The target is 3-dehydroquinate dehydratase from a Marinimicrobia bacterium, an enzyme of the shikimate pathway. The site is an exposed β-strand flanked by helices rich in lysine and arginine.

Target sequence: MRILILHGPNMNLFGIESAKAGEKLTLDKINQYIRKYIRDKNTSIKIMQTHNETKAVSYLHKNRNKFDGLIMTPGSWSNNAYILNESLEIIDLDYVIINKTKYHDSDIFSPSKDIYNENILLSFEKAVDYFLNKIEDE

Starting minibinder, 69 residues: SYAERLRAMSDEEFDAVFARYDRAMREFDREHGGPAAEEGDKIASNIPKGSEEEDPAETAILERVLAEQ

This is the structural model for those sequences.
């Protein structure tokens, strides 16, 4: 299983939001957790974070055949990343979304799963497990 | 293999290795115009498996970081 993880705008500042909630969780710690979670699994990951929709789109175009699934934390891209959404539909890449909040007003994406948990680390576990369980269905 | 070495590491050693890997990879991308070339961008990978689909630069950088232990 080859998974791309795409962190959208402001995910590099997640540590500031976490500190406001009394936690000590940064994006680097999230990425470390994911790497450790998959360490003993037959899974490779690539993790990309950018605020630049065009860079994300270009990366997906260049690498469209290198991944079996995508995990995305889109943030504000859920309201405005129409080019990214169109690219995901064209590439037909299976993807799941992780939300930082339980409810949101709009979402332009149509993922296979839309995941929320108060503990975002459990959301990433569920996202990885979604792709791993697809293999076991055979 | 380094895959077996990485799996056997403590969590703290594993995190330290990948913190160095992430810095080296960002520097490489900055020098070569790669995906993490701009400030605020991040690229990370887990254990390279030596497959023909892997980026040779990622494998070389991980091997360098591991050799510096």
């Amino acid at each position: 299983m080859r998974i791309l993880i795409l962190h959208g705008p402001n995910m590099n500042l997640f540590g500031i939001e976490s500190a406001k909630a009394g936690e000590k969780l940064t994006l680097d710690k999230i990425n470390q957790y994911i790497r450790k979670y998959i360490r003993d699994k037959n899974t490779s990951i690539k993790i990309m974070q950018t605020h630049n929709e065009t860079k994300a789109v270009s990366y997906l175009h260049k690498n469209r055949n290198k991944f079996d699934g995508l995990i995305m934390t889109p943030g504000s891209w859920s309201n405005n990343a129409y080019i990214l959404n169109e690219s995901l539909e064209i590439i037909d890449l299976d993807y799941v979304i992780i939300n930082k909040t339980k409810y949101h007003d709009s979402d332009i994406f149509s993922p296979s799963k839309d995941i929320y948990n108060e503990n975002i680390l459990l959301s990433f576990e569920k996202a990885v497990d979604y792709f791993l369980n697809k293999i076991e269905d055979e | 293999s380094y895959a077996e070495r990485l799996r056997a590491m403590s969590d703290e050693e594993f995190d330290a290795v990948f913190a160095r890997y992430d810095r080296a990879m960002r520097e490489f991308d900055r020098e070569h115009g790669g995906p993490a070339a701009e400030e605020g961008d991040k690229i990370a990978s887990n254990i390279p498996k030596g497959s023909e689909e892997e980026d040779p630069a990622e494998t070389a950088i991980l091997e360098r970081v591991l050799a510096e232990q």

Binder residues 42 to 46 form a strand that pairs with target Ile45, Ile47 and Gln49. The binder's second helix faces target Arg35, Lys36 and Arg39, while a loop reaches target Lys55 and Tyr59. All structures and effects on binding described here are computed predictions, not laboratory measurements. Each variant is built on the current lead, the best design so far, and compared with it; substitutions always refer to the binder.

Q: What does F18I/K42Q/A44P do to the starting design?

A: The predicted effect is negative, and the variant cannot be placed reliably on the target. Binder Phe18 originally rests against target Arg35, Lys42 forms a salt bridge with target Asp28, and Ala44 pairs backbones with target Ile47. Proline lacks an amide hydrogen and may disrupt that pairing, though any of the substitutions could contribute.

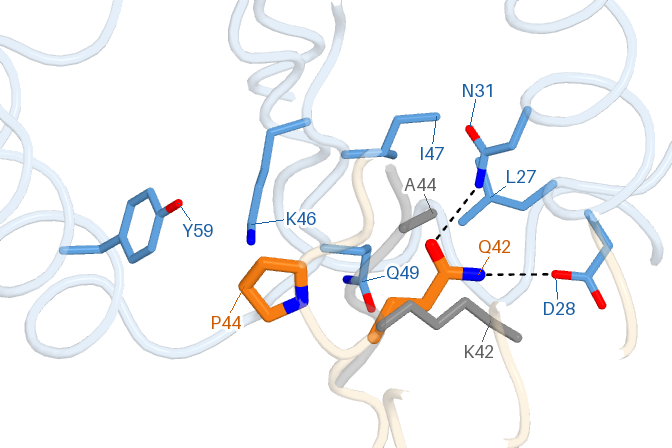
K42Q/A44P near target Asp28, Ile47 and Gln49, with old side chains gray, new ones orange and target residues blue. Dashes in these pictures mark polar contacts in a single prediction; some don't hold up in repeat predictions, and the text doesn't count them.

Q: How does D15S/E38A/I47L fare?

A: It scores far below the starting design, with no dependable binding arrangement. Binder Asp15 and Glu38 normally form salt bridges with target Lys36 and Lys55, whereas binder Ile47 only grazes target Arg39. Removing acids that face this basic surface is a plausible cause.

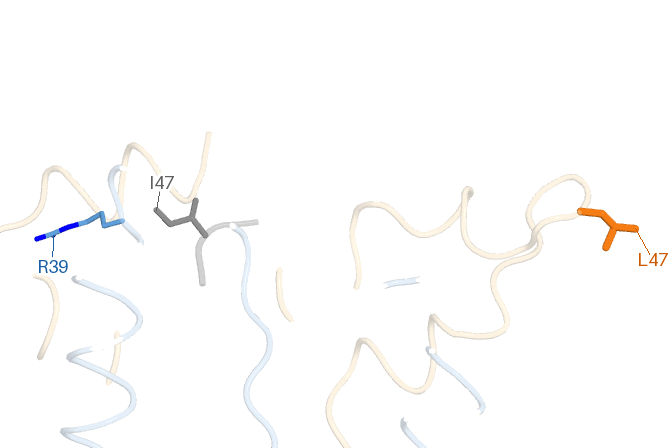
I47L beside target Arg39, with the variant laid onto the earlier pose.

Q: What follows from P35W/I43Y?

A: A predicted gain makes this the current lead. Where binder Pro35 touches only target Tyr59, tryptophan also covers Met48, Gln49, Thr50 and Lys55, hydrogen-bonding to the Gln49 backbone and, through its own backbone, to Lys55. Binder Tyr43 keeps isoleucine's contact with target Met48 and exchanges packing against target Lys46 for a hydrogen bond. The broad indole ring probably covers unused surface, but neither substitution is tested alone.

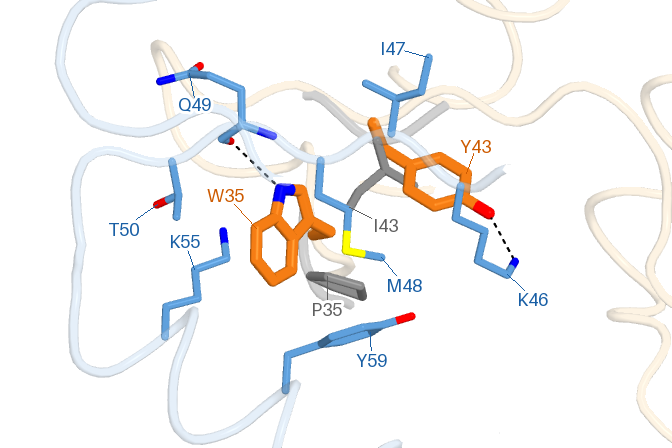
P35W/I43Y with target Lys46, Met48, Gln49, Lys55 and Tyr59.

Q: How does A16E/K49Y compare with the current lead?

A: The predicted effect is about neutral, and the lead stays. Neither position holds a stable target contact in the lead. Afterwards binder Glu16 still has none and Tyr49 merely brushes target Asn42 and Ser44, suggesting that both are peripheral.

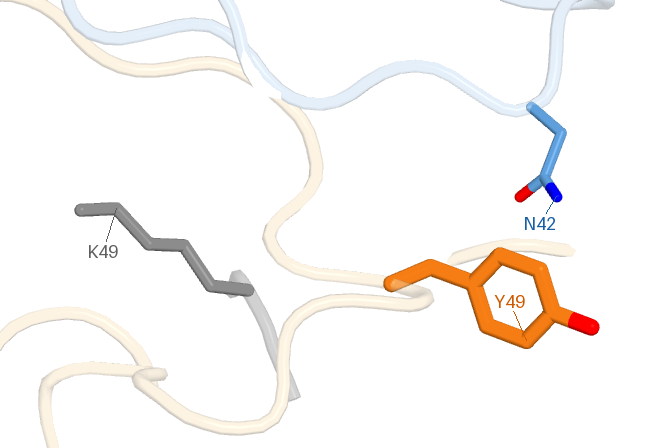
K49Y near target Asn42, with the old binder laid onto the new pose.

Q: What is the effect of Y43L/A44I?

A: It is a predicted loss. Binder Leu43 touches target Lys46 but gives up the hydrogen bond and the Met48 contact. Binder Ile44 stays paired with target Ile47 and also reaches Asn31 and Arg35, yet binder Trp35 loses target Gln49 and binder Lys42 loses target Leu27. Added bulk may shift the strand at its neighbours' expense.

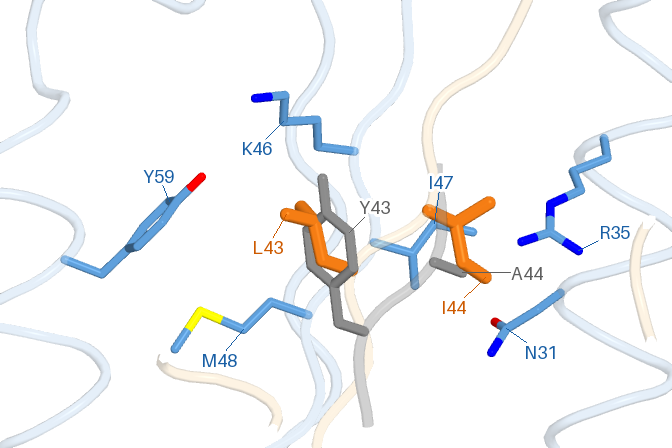
Y43L/A44I with target Asn31, Arg35, Lys46, Ile47 and Met48.

Q: Where does A44E/E58R land?

A: It scores far below the lead, and its placement is uncertain. Arginine replaces binder Glu58, the salt-bridge partner of target Lys46, with a like charge. Glutamate may also be too large where binder Ala44 sits against target Ile47.

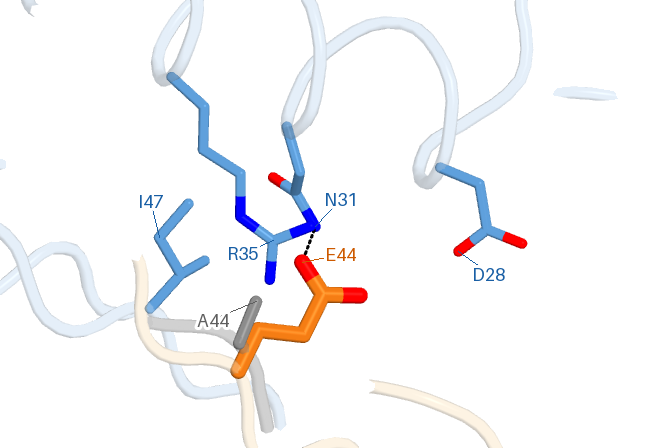
A44E among target Asp28, Asn31, Arg35 and Ile47.

Q: What happens with D41Q/S45E?

A: The predicted effect is strongly negative, and no reliable complex emerges. In the lead, binder Asp41 hydrogen-bonds to target Thr50 and forms a salt bridge with Lys55, which neutral glutamine cannot reproduce. Binder Ser45 bonds to target Arg35 through its backbone, so the contacts leave glutamate's role unclear.

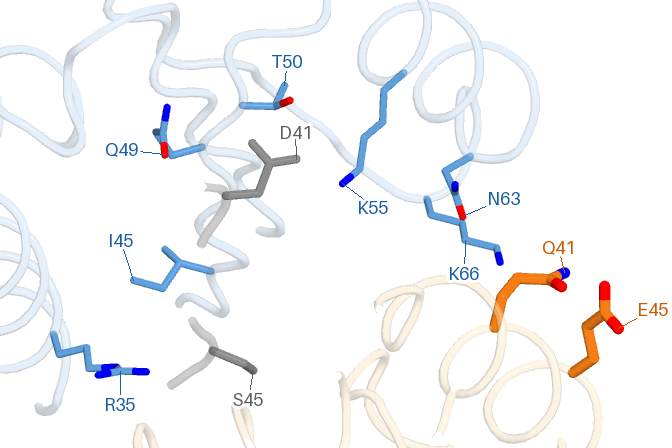
D41Q/S45E overlaid on the earlier pose, near target Arg35, Thr50 and Lys55.

Q: And with E38R/D41N?

A: A large predicted loss results, without a trustworthy pose. Both original binder acids pair with target Lys55. Reversing one charge and neutralizing the other likely turns attraction into repulsion, even though asparagine preserves aspartate's shape.

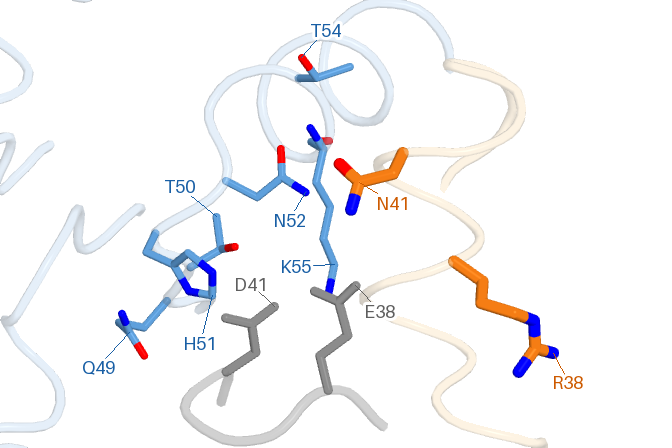
E38R/D41N superimposed on the earlier pose, near target Thr50 and Lys55.

Q: How does Y21Q/A44Y perform?

A: This variant scores far below the lead and finds no convincing position. Binder Tyr21 only skims target Arg35, although it could support the binder's fold. A ring replacing binder Ala44 may crowd the pairing with target Ile47.

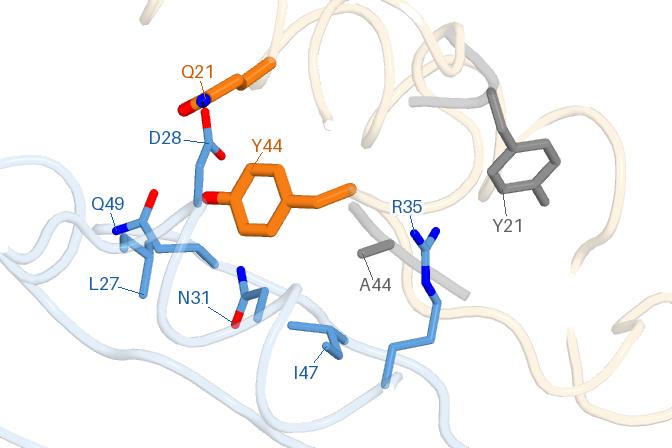
Y21Q/A44Y with target Asn31, Arg35 and Ile47.

Q: What comes of D15W/K42Q/N46S?

A: The predicted loss is large. Binder Trp15 lies against target Gln32 and Lys36 without aspartate's hydrogen bond or salt bridge. Binder Gln42 keeps its backbone pairing but loses target Leu27 and Asp28. Binder Ser46 hardly reaches target Ile45, whereas asparagine bonds to the backbones of target Thr43 and Ile45. Binder Tyr43 also loses its bond to target Lys46, so the damage is probably cumulative.

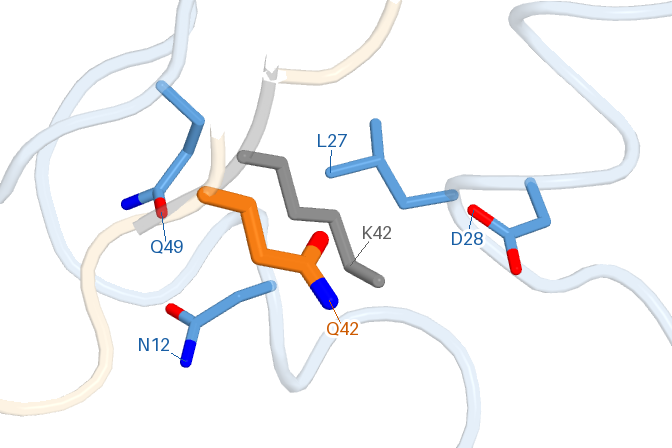
K42Q near target Leu27, Asp28 and Gln49.

Q: What does D11Q/G40H do?

A: Its predicted effect is strongly negative, leaving the complex ill defined. Glutamine removes the charge that binder Asp11 offers target Arg39. Binder Gly40 makes a backbone hydrogen bond to target Asn12, and histidine may not suit that loop geometry.

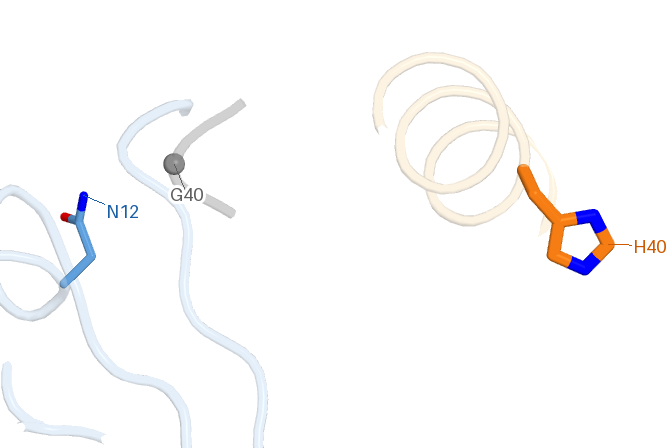
G40H beside target Asn12, with the variant placed on the earlier pose.

Q: How does Y43K/A44G/N46Y fare?

A: It scores above the current lead and replaces it. Binder Lys43 retains target Met48 but not the hydrogen bond to Lys46, and binder Gly44 keeps only the backbone pairing with target Ile47. Binder Tyr46 rests on target Ile45 without asparagine's hydrogen bonds. Binder Lys42 adds a backbone bond to target Gln49 but leaves Leu27. These mostly reduced contacts do not explain the gain.

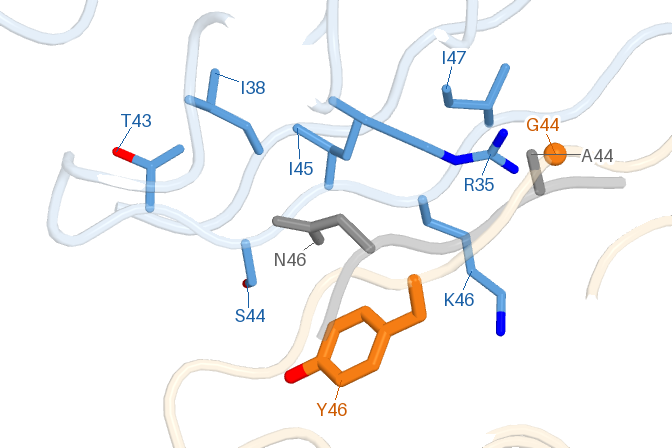
A44G/N46Y with target Arg35, Ile38, Ile45 and Ile47.

Q: What is the outcome of S10P/D11Q?

A: The predicted effect is negative. Binder position 10 only grazes target Arg39 as either residue. Binder Gln11 still touches target Lys36, but the salt bridge to Arg39 becomes a hydrogen bond, and binder Arg7 and Phe14 lose target Asp40 and Lys36, respectively. The missing charge may loosen this end of the helix.

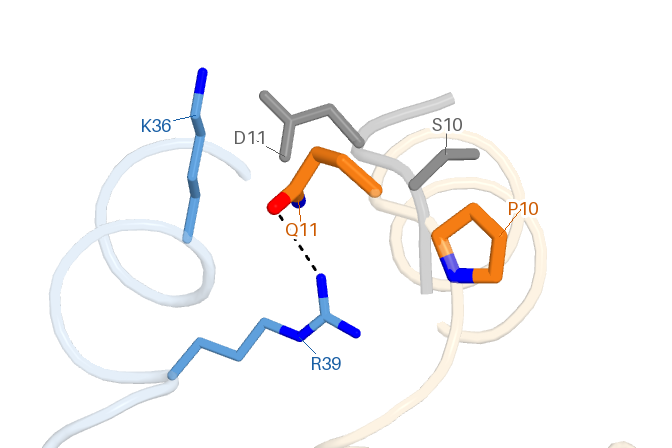
S10P/D11Q beside target Lys36 and Arg39.

Q: Where does D11Q/Y46V/D55E land?

A: It scores far below the lead, with no reliable placement. Target Arg39 again loses its acidic partner, and valine offers target Ile45 less surface than binder Tyr46. Binder Asp55 has no lasting target contact, making the other substitutions likelier causes.

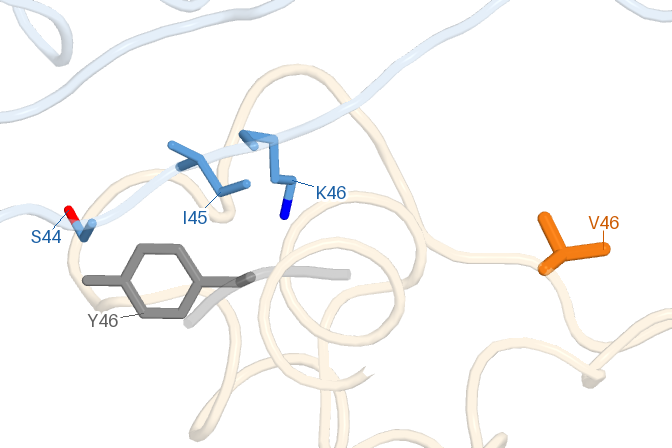
Y46V overlaid on the earlier pose, near target Ser44, Ile45 and Lys46.

Q: What follows from G44L/Y46Q?

A: There is a large predicted loss, and the pose is uncertain. Leucine adds bulk where binder Gly44 pairs with target Ile47, while glutamine removes the ring resting on target Ile45. Either could be responsible.

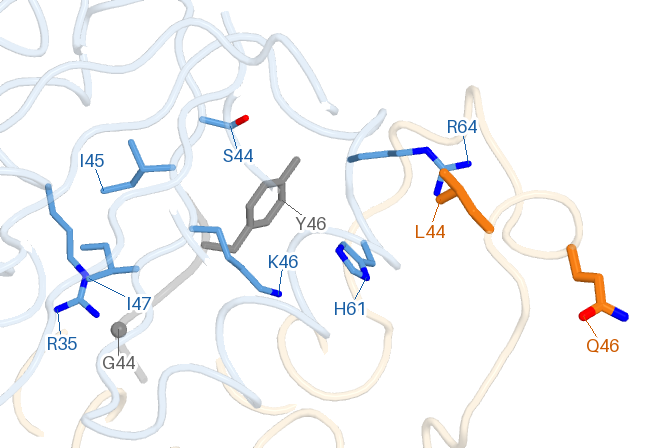
G44L/Y46Q laid onto the earlier pose, near target Arg35, Ile45 and Ile47.

Q: How does S10P/G44A compare?

A: The predicted effect is positive, and both substitutions are kept. Binder Ala44 restores side-chain contact with target Ile47 while preserving the backbone pairing. Binder Pro10 has no stable target contact; elsewhere binder Pro48 gains target Thr43, and binder Asp15 loses packing against target Lys36. A methyl group may fit without crowding and proline may stiffen its loop, but their contributions are not separated.

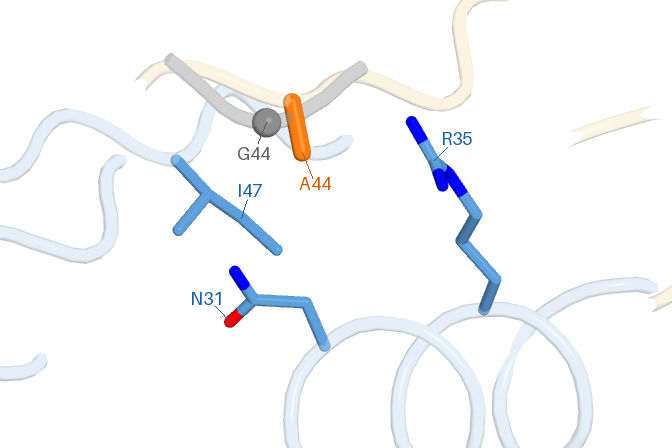
G44A with target Asn31, Arg35 and Ile47.

This variant is the best overall and scores far above the start in the predictions. It carries S10P/P35W/I43K/N46Y, with position 44 back to alanine.

Final sequence: SYAERLRAMPDEEFDAVFARYDRAMREFDREHGGWAAEEGDKKASYIPKGSEEEDPAETAILERVLAEQ

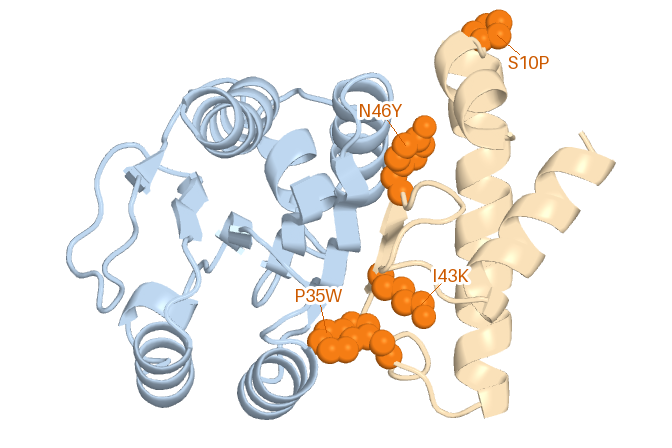
The final complex, with the target pale blue, the binder pale orange and side chains that differ from the start as orange spheres.

The predictions favor a binder strand paired with target Ile45, Ile47 and Gln49, with alanine or glycine at binder position 44. Aromatic residues flank it in the final model: binder Trp35 covers the patch around target Met48 and Tyr59, and binder Tyr46 lies against target Arg35, Ile38, Arg39 and Ile45. Binder position 43 accepts different side chains that reach target Met48.

Around the strand, the predictions favor complementary charges: binder Asp11, Asp15 and Asp22 for target Arg39, Lys36 and Arg35, binder Glu38 and Asp41 for target Lys55, binder Glu58 for target Lys46, and binder Lys42 for target Asp28. They disfavor neutralizing or reversing the charges tested, putting anything larger than alanine at 44, and using serine, valine or glutamine at 46. Because every variant combines substitutions, each of these preferences remains an inference.